# Side-chain changes in a nanobody designed against a NifU domain protein

The target was the NIF system FeS cluster assembly NifU N-terminal domain-containing protein from unclassified Elusimicrobiota.

Target sequence: METKERKIALEDAIKKYSGRLNDPTASARVKGPCGDTMEFFVNIENNKITEVRFHADGCGVTTACGAAVSFYVDGRPLSEAFFISPGLILRTLGQVPEDHKHCAILASTAFYRALADYLMKP

Starting nanobody, numbered sequentially rather than by antibody convention: EVQLVESGGGLVQPGGSLRLSCAASRFTFGEAALYWVRQAPGKGLEWVSEIWSWDDSTKYPDSVKGRFTISRDNAKNTLYLQMNSLRPEDTAVYYCAATSFELEGGELYMSEYRGQGTLVTVSS

Computed backbone of the complex, before any changes:
């Protein structure tokens, strides 16, 4: 039986993953219905995410969603990254008010848009 | 401590079928990515199927798509892999694995678990 655990304080994840990458392999920016925006930048080598950053313009829940997605996908093969979902993010964060649940959708959508752009490149 | 115990491996002829089971204890499948990986002799680990316990979405690599089906039974806390149309290249030790995700006490956690494996041999 093998067990591996990774952890990071949420505040540290926000610091580590907030920002931009110069000349990323893929990126995408999405604006949600409330006006919040989420942008992801990823570097990909050998079908593995080697670096990830996000930039969020919105509330603290939006920032927490971006940080959680980043922490979960950092260093992972693309095949594992396709299972990011709003549901996963919401259950991870716990008690998210109904009027903030769109933040998880925004983060998932922006991340998937970035991956889709990579996979569709000629 | 978390335990994942695989069973159902054995010797089978090409074209045959097997169903693998993975019983979990001290681990609830409700908020995890559950998956099977395999290791052929002399090779590294290869991912062969994945299911999200949240929405039951599934994914497979091209090498097994259409032949393998992952499923789960939450009441029995058991993960399954149905393997059909088996080929000699499917010979491997198959491992049940899980990755869990949570925020607790202001910290994000990601925990990965892997069982000890069950041998599947596909041979004439």
């Amino acid at each position: 039986m093998e067990t591996k655990e990774r952890k990071i304080a949420l505040e540290d994840a926000i610091k580590k993953y907030s920002g931009r990458l110069n000349d990323p392999t893929a990126s995408a920016r999405v604006k949600g219905p409330c006006g919040d925006t989420m942008e992801f930048f990823v570097n990909i080598e050998n079908n593995k995410i080697t670096e990830v950053r996000f930039h969020a313009d919105g509330c603290g829940v939006t920032t927490a969603c971006g940080a959680a997605v980043s922490f979960y996908v950092d260093g992972r093969p693309l095949s594992e990254a396709f299972f990011i979902s709003p549901g996963l993010i919401l259950r991870t964060l716990g008690q998210v008010p109904e009027d903030h649940k769109h933040c998880a959708i925004l983060a998932s959508t922006a991340f998937y848009r970035a991956l889709a752009d990579y996979l569709m490149k000629p | 401590e978390v335990q994942l115990v695989e069973s159902g491996g054995g010797l089978v002829q090409p074209g045959g079928s097997l169903r693998l089971s993975c019983a979990a204890s001290r681990f609830t499948f409700g908020e995890a990515a559950l998956y099977w990986v395999r290791q052929a002799p002399g090779k590294g680990l290869e991912w062969v199927s994945e299911i999200w316990s949240w929405d039951d979405s599934t994914k497979y690599p091209d090498s097994v798509k259409g032949r393998f089906t992952i499923s789960r039974d939450n009441a029995k806390n058991t993960l399954y892999l149905q393997m059909n149309s088996l080929r000699p290249e499917d010979t491997a030790v198959y491992y049940c694995a899980a990755t869990s995700f949570e925020l607790e006490g202001g910290e994000l956690y990601m925990s990965e678990y892997r069982g000890q494996g069950t041998l599947v041999t596909v041979s004439s």

All structures and effects on binding were predicted computationally, and none was measured.

1. The K59S/G106N/L108D mutant was a poorer predicted binder than the starting design. L108, in CDR3, had rested among target I8, L10, A68 and F71, whereas the mutant could not be placed reliably. Burying a charge there was probably costly, although the other changes may have contributed.

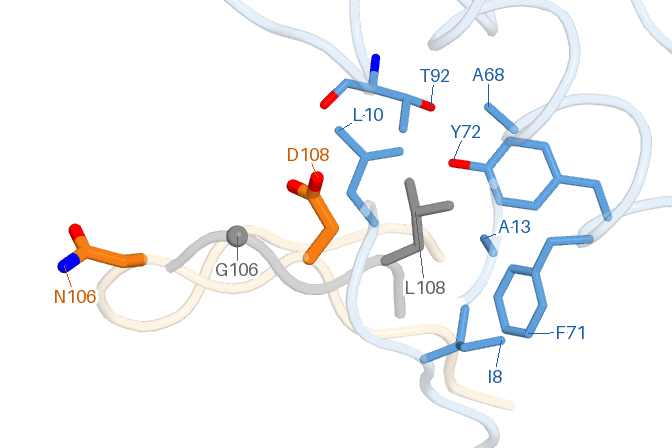
L108D and G106N overlaid on the earlier pose near target I8, L10 and F71, with old side chains gray, new ones orange and target residues blue. Here and below, any dashes link polar atoms that lie close in one sampled model; a bond that most other predictions lack is treated as absent in the text.

2. L108Y with E112L left predicted binding about the same, and the starting design remained the current lead. The pose shifted, however: the backbone hydrogen bond of binder position 108 moved from target I8 to L10, and that of 112 from target K4 to R6. CDR3 apparently accommodated the changes by sliding along the target strand.

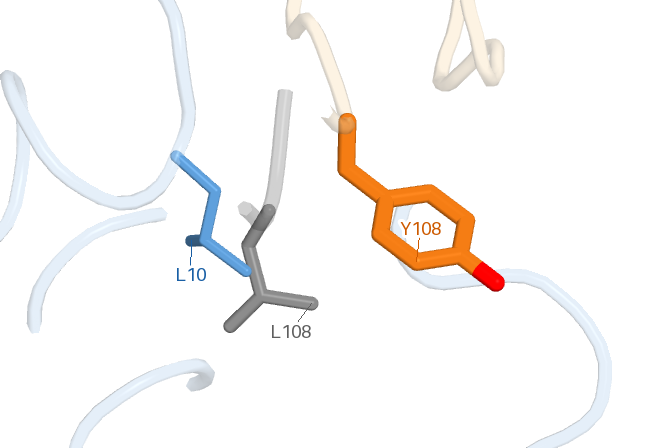
L108Y near target L10, with the old binder overlaid on the new pose.

3. With L103H and E112Q, the modelled interface deteriorated. L103 had touched target L10, T92 and L93, while E112 had formed a salt bridge with target R76. Losing either hydrophobic contact or charge pairing could explain the mutant's uncertain placement.

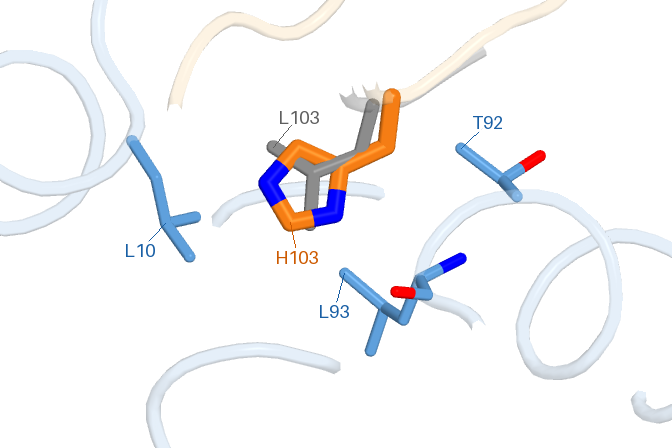
L103H beside target L10, T92 and L93.

4. Together, E31F, S111N and Y113L were expected to hurt. E31 had paired with target R91, S111 had grazed target K4 and E5, and Y113 had covered target M1 and T3. No dependable pose emerged to show which change mattered.

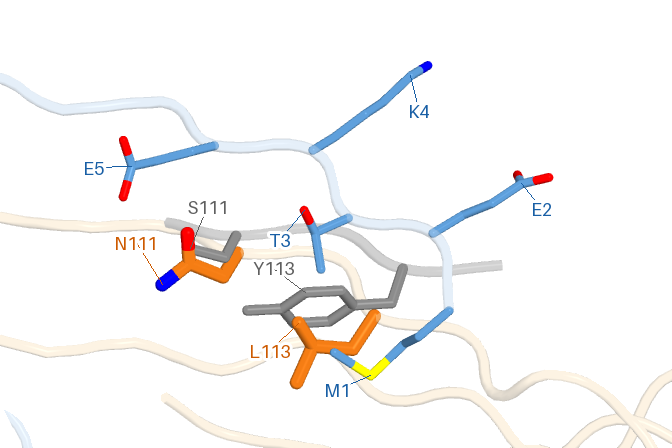
Y113L and S111N along target M1 to E5.

5. G106A, E107N and Y113W gave a poorer predicted binder, with no well-defined position. G106 had made a backbone hydrogen bond to target L10, and E107 had lain against target I8 and A9. Glycine permits unusual backbone angles, so alanine may have strained the loop, but this was not tested separately.

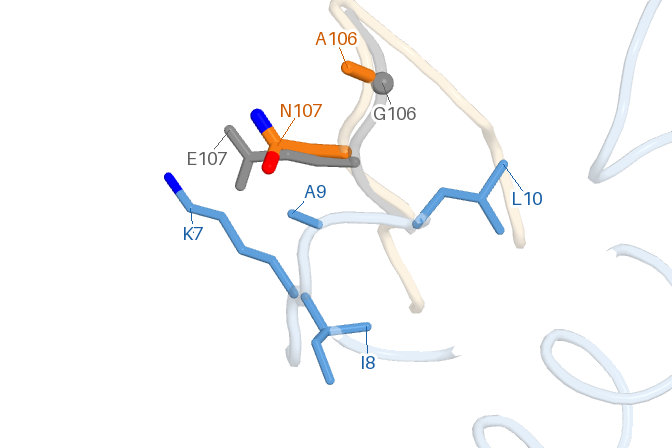
E107N and G106A along target K7 to L10.

6. L103H alone was also expected to hurt, so the decline in mutant 3 did not require E112Q. The pose was again uncertain. A polar imidazole ring probably suited the hydrophobic surface of target L10 and L93 less well than leucine had.

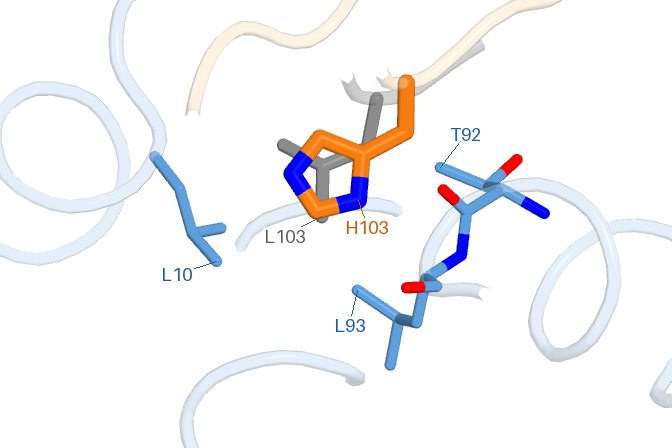
The single change L103H near target L10, T92 and L93.

7. The modelled interface deteriorated with K59Q, L108I and Y109L, and the binder's placement became unreliable. K59 had only brushed target F82 and F83, while Y109 had leaned on target K7. Isoleucine kept binder position 108 hydrophobic, so its different branching or the loss of the neighbouring ring may have mattered.

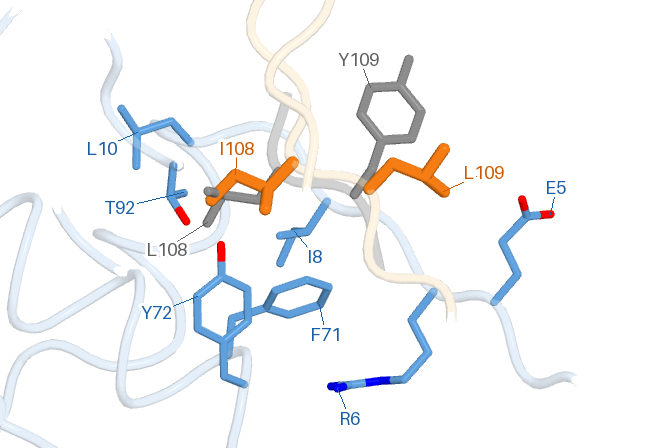
L108I and Y109L near target R6, I8, L10 and F71.

8. The F101T/G106R/Y109D mutant was a poorer predicted binder. The ring of F101 had contacted target Y72 and L88, which a small threonine would struggle to reach. Without a trustworthy pose, this loss could not be separated from those of the glycine and tyrosine.

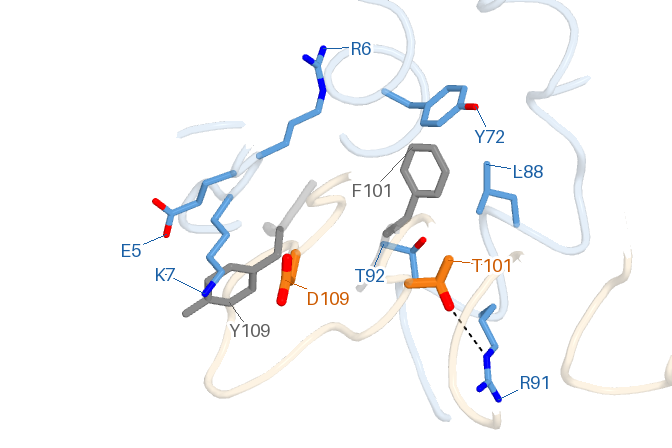
F101T and Y109D near target K7, Y72 and L88.

9. With T99D and M110L, the modelled interface improved, and this mutant became the current lead. T99 had scarcely reached target R76, whereas D99 formed a salt bridge with it and a hydrogen bond to target Y72. L110 kept the backbone bond to target R6 and lay against target F71 and Y72, while binder F101 gained contact with target A68, F71 and T92. Both charge pairing and closer packing plausibly contributed.

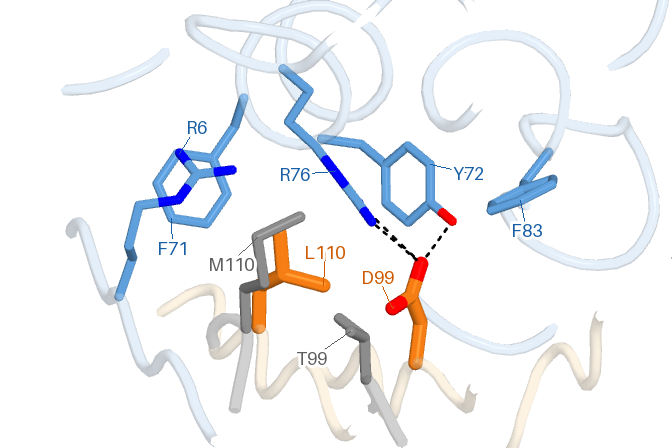
M110L and T99D near target R6, F71, Y72 and R76.

10. F101P with E107L produced a far poorer predicted binder that could not be positioned with confidence. E107 had touched only target A9, whereas F101 had spanned target A68, F71, Y72, L88 and T92. Proline, which removes the aromatic ring and restricts the backbone, was the likelier cause.

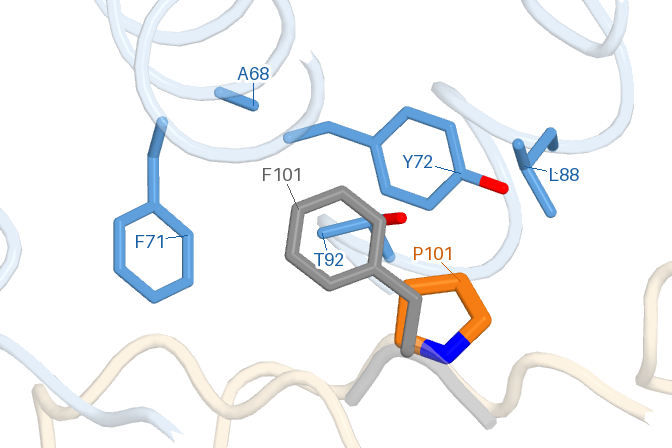
F101P among target A68, F71, Y72, L88 and T92.

11. The pair Y109F and Y113P was expected to hurt, and left the pose unresolved. Phenylalanine preserved the ring that had met target K7. Proline removed the one against target M1 and T3, and may have disturbed the flanking backbone bonds to target E2 and K4.

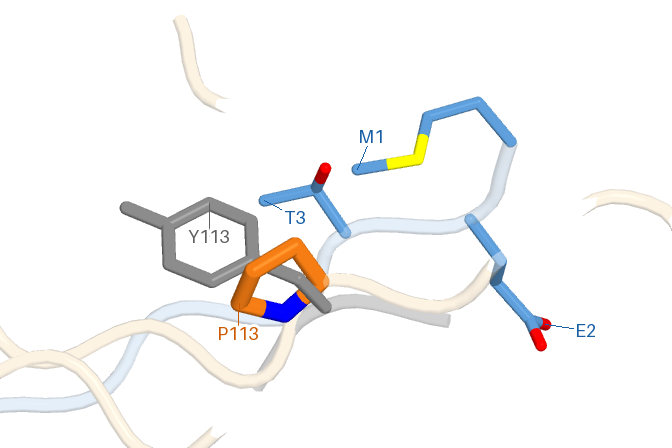
Y113P overlaid on the earlier pose, beside target M1, E2 and T3.

12. After D99I and E112Y, the modelled interface deteriorated. I99 touched target Y72 and F83, and Y112 hydrogen-bonded to target E80, removing a close approach of like charges. These gains apparently did not repay the lost salt bridges, from D99 to target R76 and from E112 to target R6 and R76.

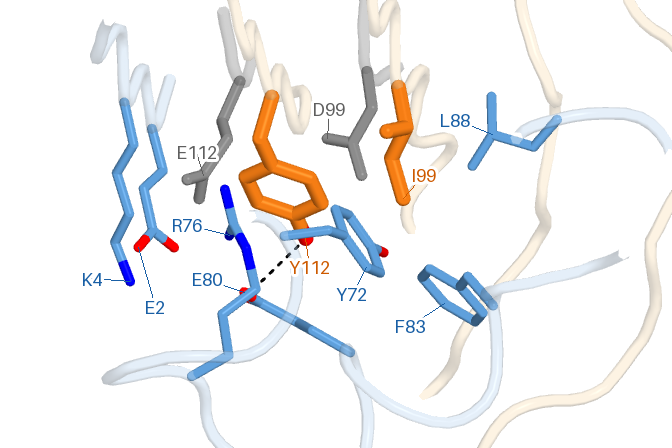
E112Y and D99I near target K4, Y72, R76, E80 and F83.

13. The E31N/W52F/E107V mutant was a better predicted binder and became the current lead. N31 replaced the salt bridge to target R91 with a hydrogen bond, and F52 touched target S85 where tryptophan had met L88. V107 contacted target K7 as well as A9. Valine favors extended backbones and may have suited the strand pairing, but its contribution was not isolated.

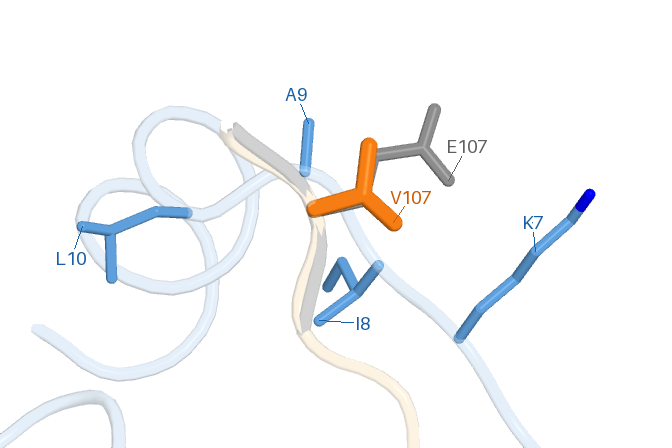
E107V along target K7 to L10.

14. F101N, S111Q and Y113K were expected to hurt severely, and no reliable pose remained. Polar side chains replaced the rings facing both the target helices and target M1 and T3. As with mutant 10, the loss of F101's broad hydrophobic contact was a plausible cause.

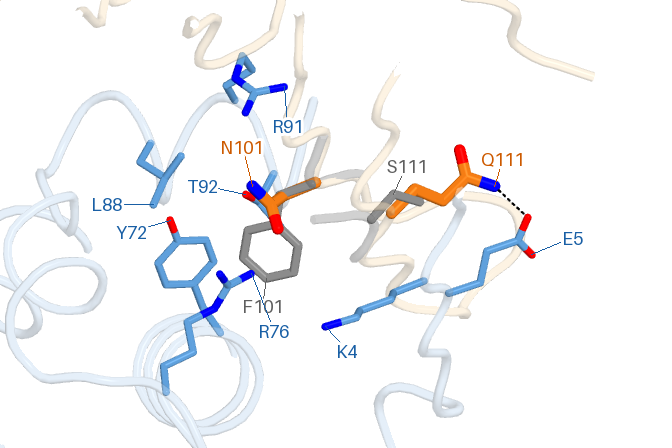
F101N and S111Q near target K4, E5, Y72 and L88.

15. With A33I alone, the modelled interface improved greatly, and the change was carried into the current lead. Alanine at this CDR1 position had made no consistent contact, whereas isoleucine reached target F83 and L88. The larger side chain probably filled a gap over these hydrophobic helical residues.

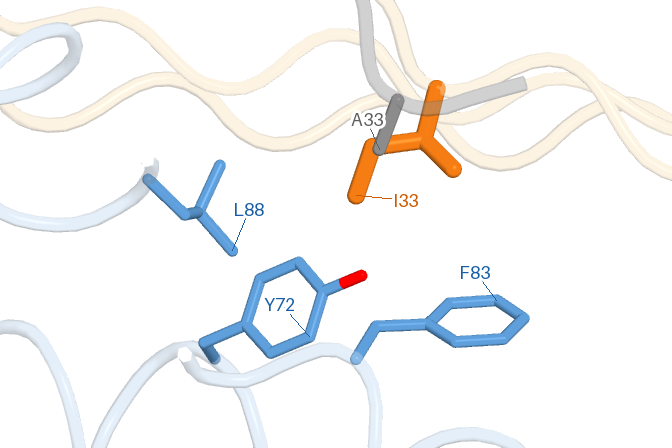
A33I near target Y72, F83 and L88.

16. Combining F101L, L108E and Y113R gave a far poorer predicted binder of uncertain placement. Glutamate introduced a charge where L108 had met target I8, L10 and F71, recalling mutant 1. Aromatic rings were lost at the other two positions, so the decline could not be assigned to one change.

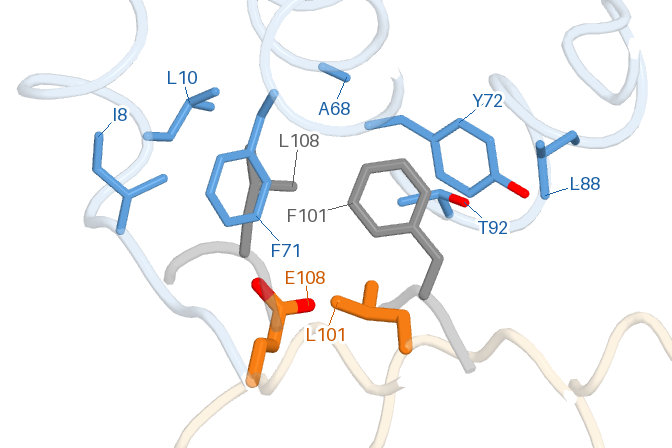
L108E and F101L overlaid on the earlier pose, near target I8, L10, F71 and Y72.

17. On its own, D99Y made the modelled interface deteriorate sharply. Tyrosine hydrogen-bonded to target R76 and E80, but gave up the salt bridge to R76 and the bond to target Y72. Binder I33 also lost target L88, and binder Y35 and W47 lost target F83. This suggested that both the charge and the small size of aspartate mattered.

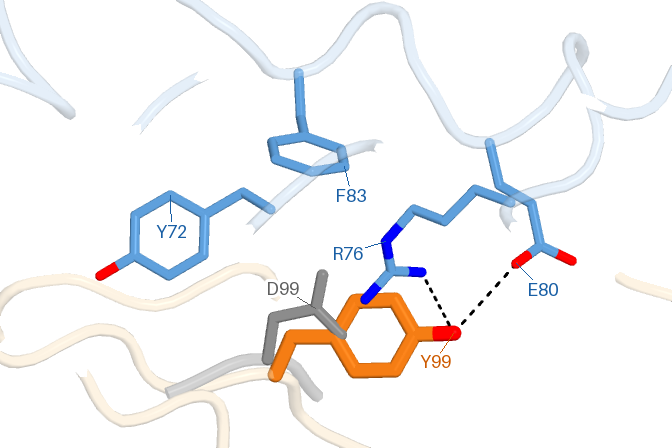
D99Y near target Y72, R76, E80 and F83.

Mutant 15 was the best design overall and a far better predicted binder than the start, with a confidently modelled interface. It carried E31N, A33I, W52F, T99D, E107V and M110L.

Final sequence: EVQLVESGGGLVQPGGSLRLSCAASRFTFGNAILYWVRQAPGKGLEWVSEIFSWDDSTKYPDSVKGRFTISRDNAKNTLYLQMNSLRPEDTAVYYCAADSFELEGGVLYLSEYRGQGTLVTVSS

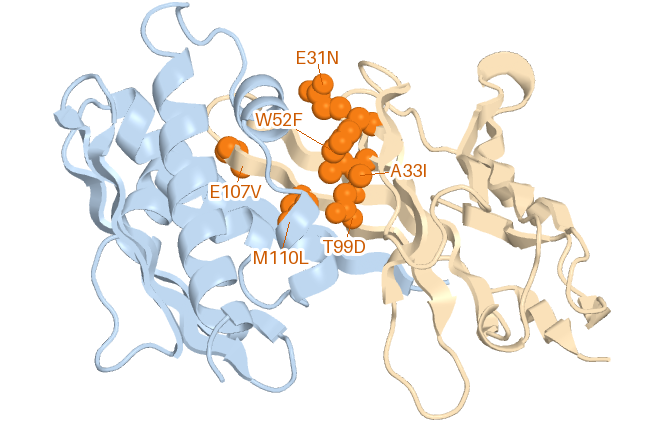
The final complex, with the target pale blue, the binder pale orange and side chains that differ from the start as orange spheres.

The predictions favored a binder whose extended CDR3 paired with the target backbone from E2 to L10, through binder G106, L108, L110, E112 and the adjoining framework residue R114. They favored hydrophobic side chains toward the target helices: an aromatic ring at binder position 101, leucines at 103, 108 and 110, and isoleucine at 33 against target F83 and L88. Target R76 was best matched by aspartate at binder position 99, accompanied by glutamate at 112.

Single changes argued against histidine at binder position 103, tyrosine at 99 and leaving alanine at 33. Combined changes argued, less directly, against an acid at 108, replacing G106, or giving up F101 or Y113.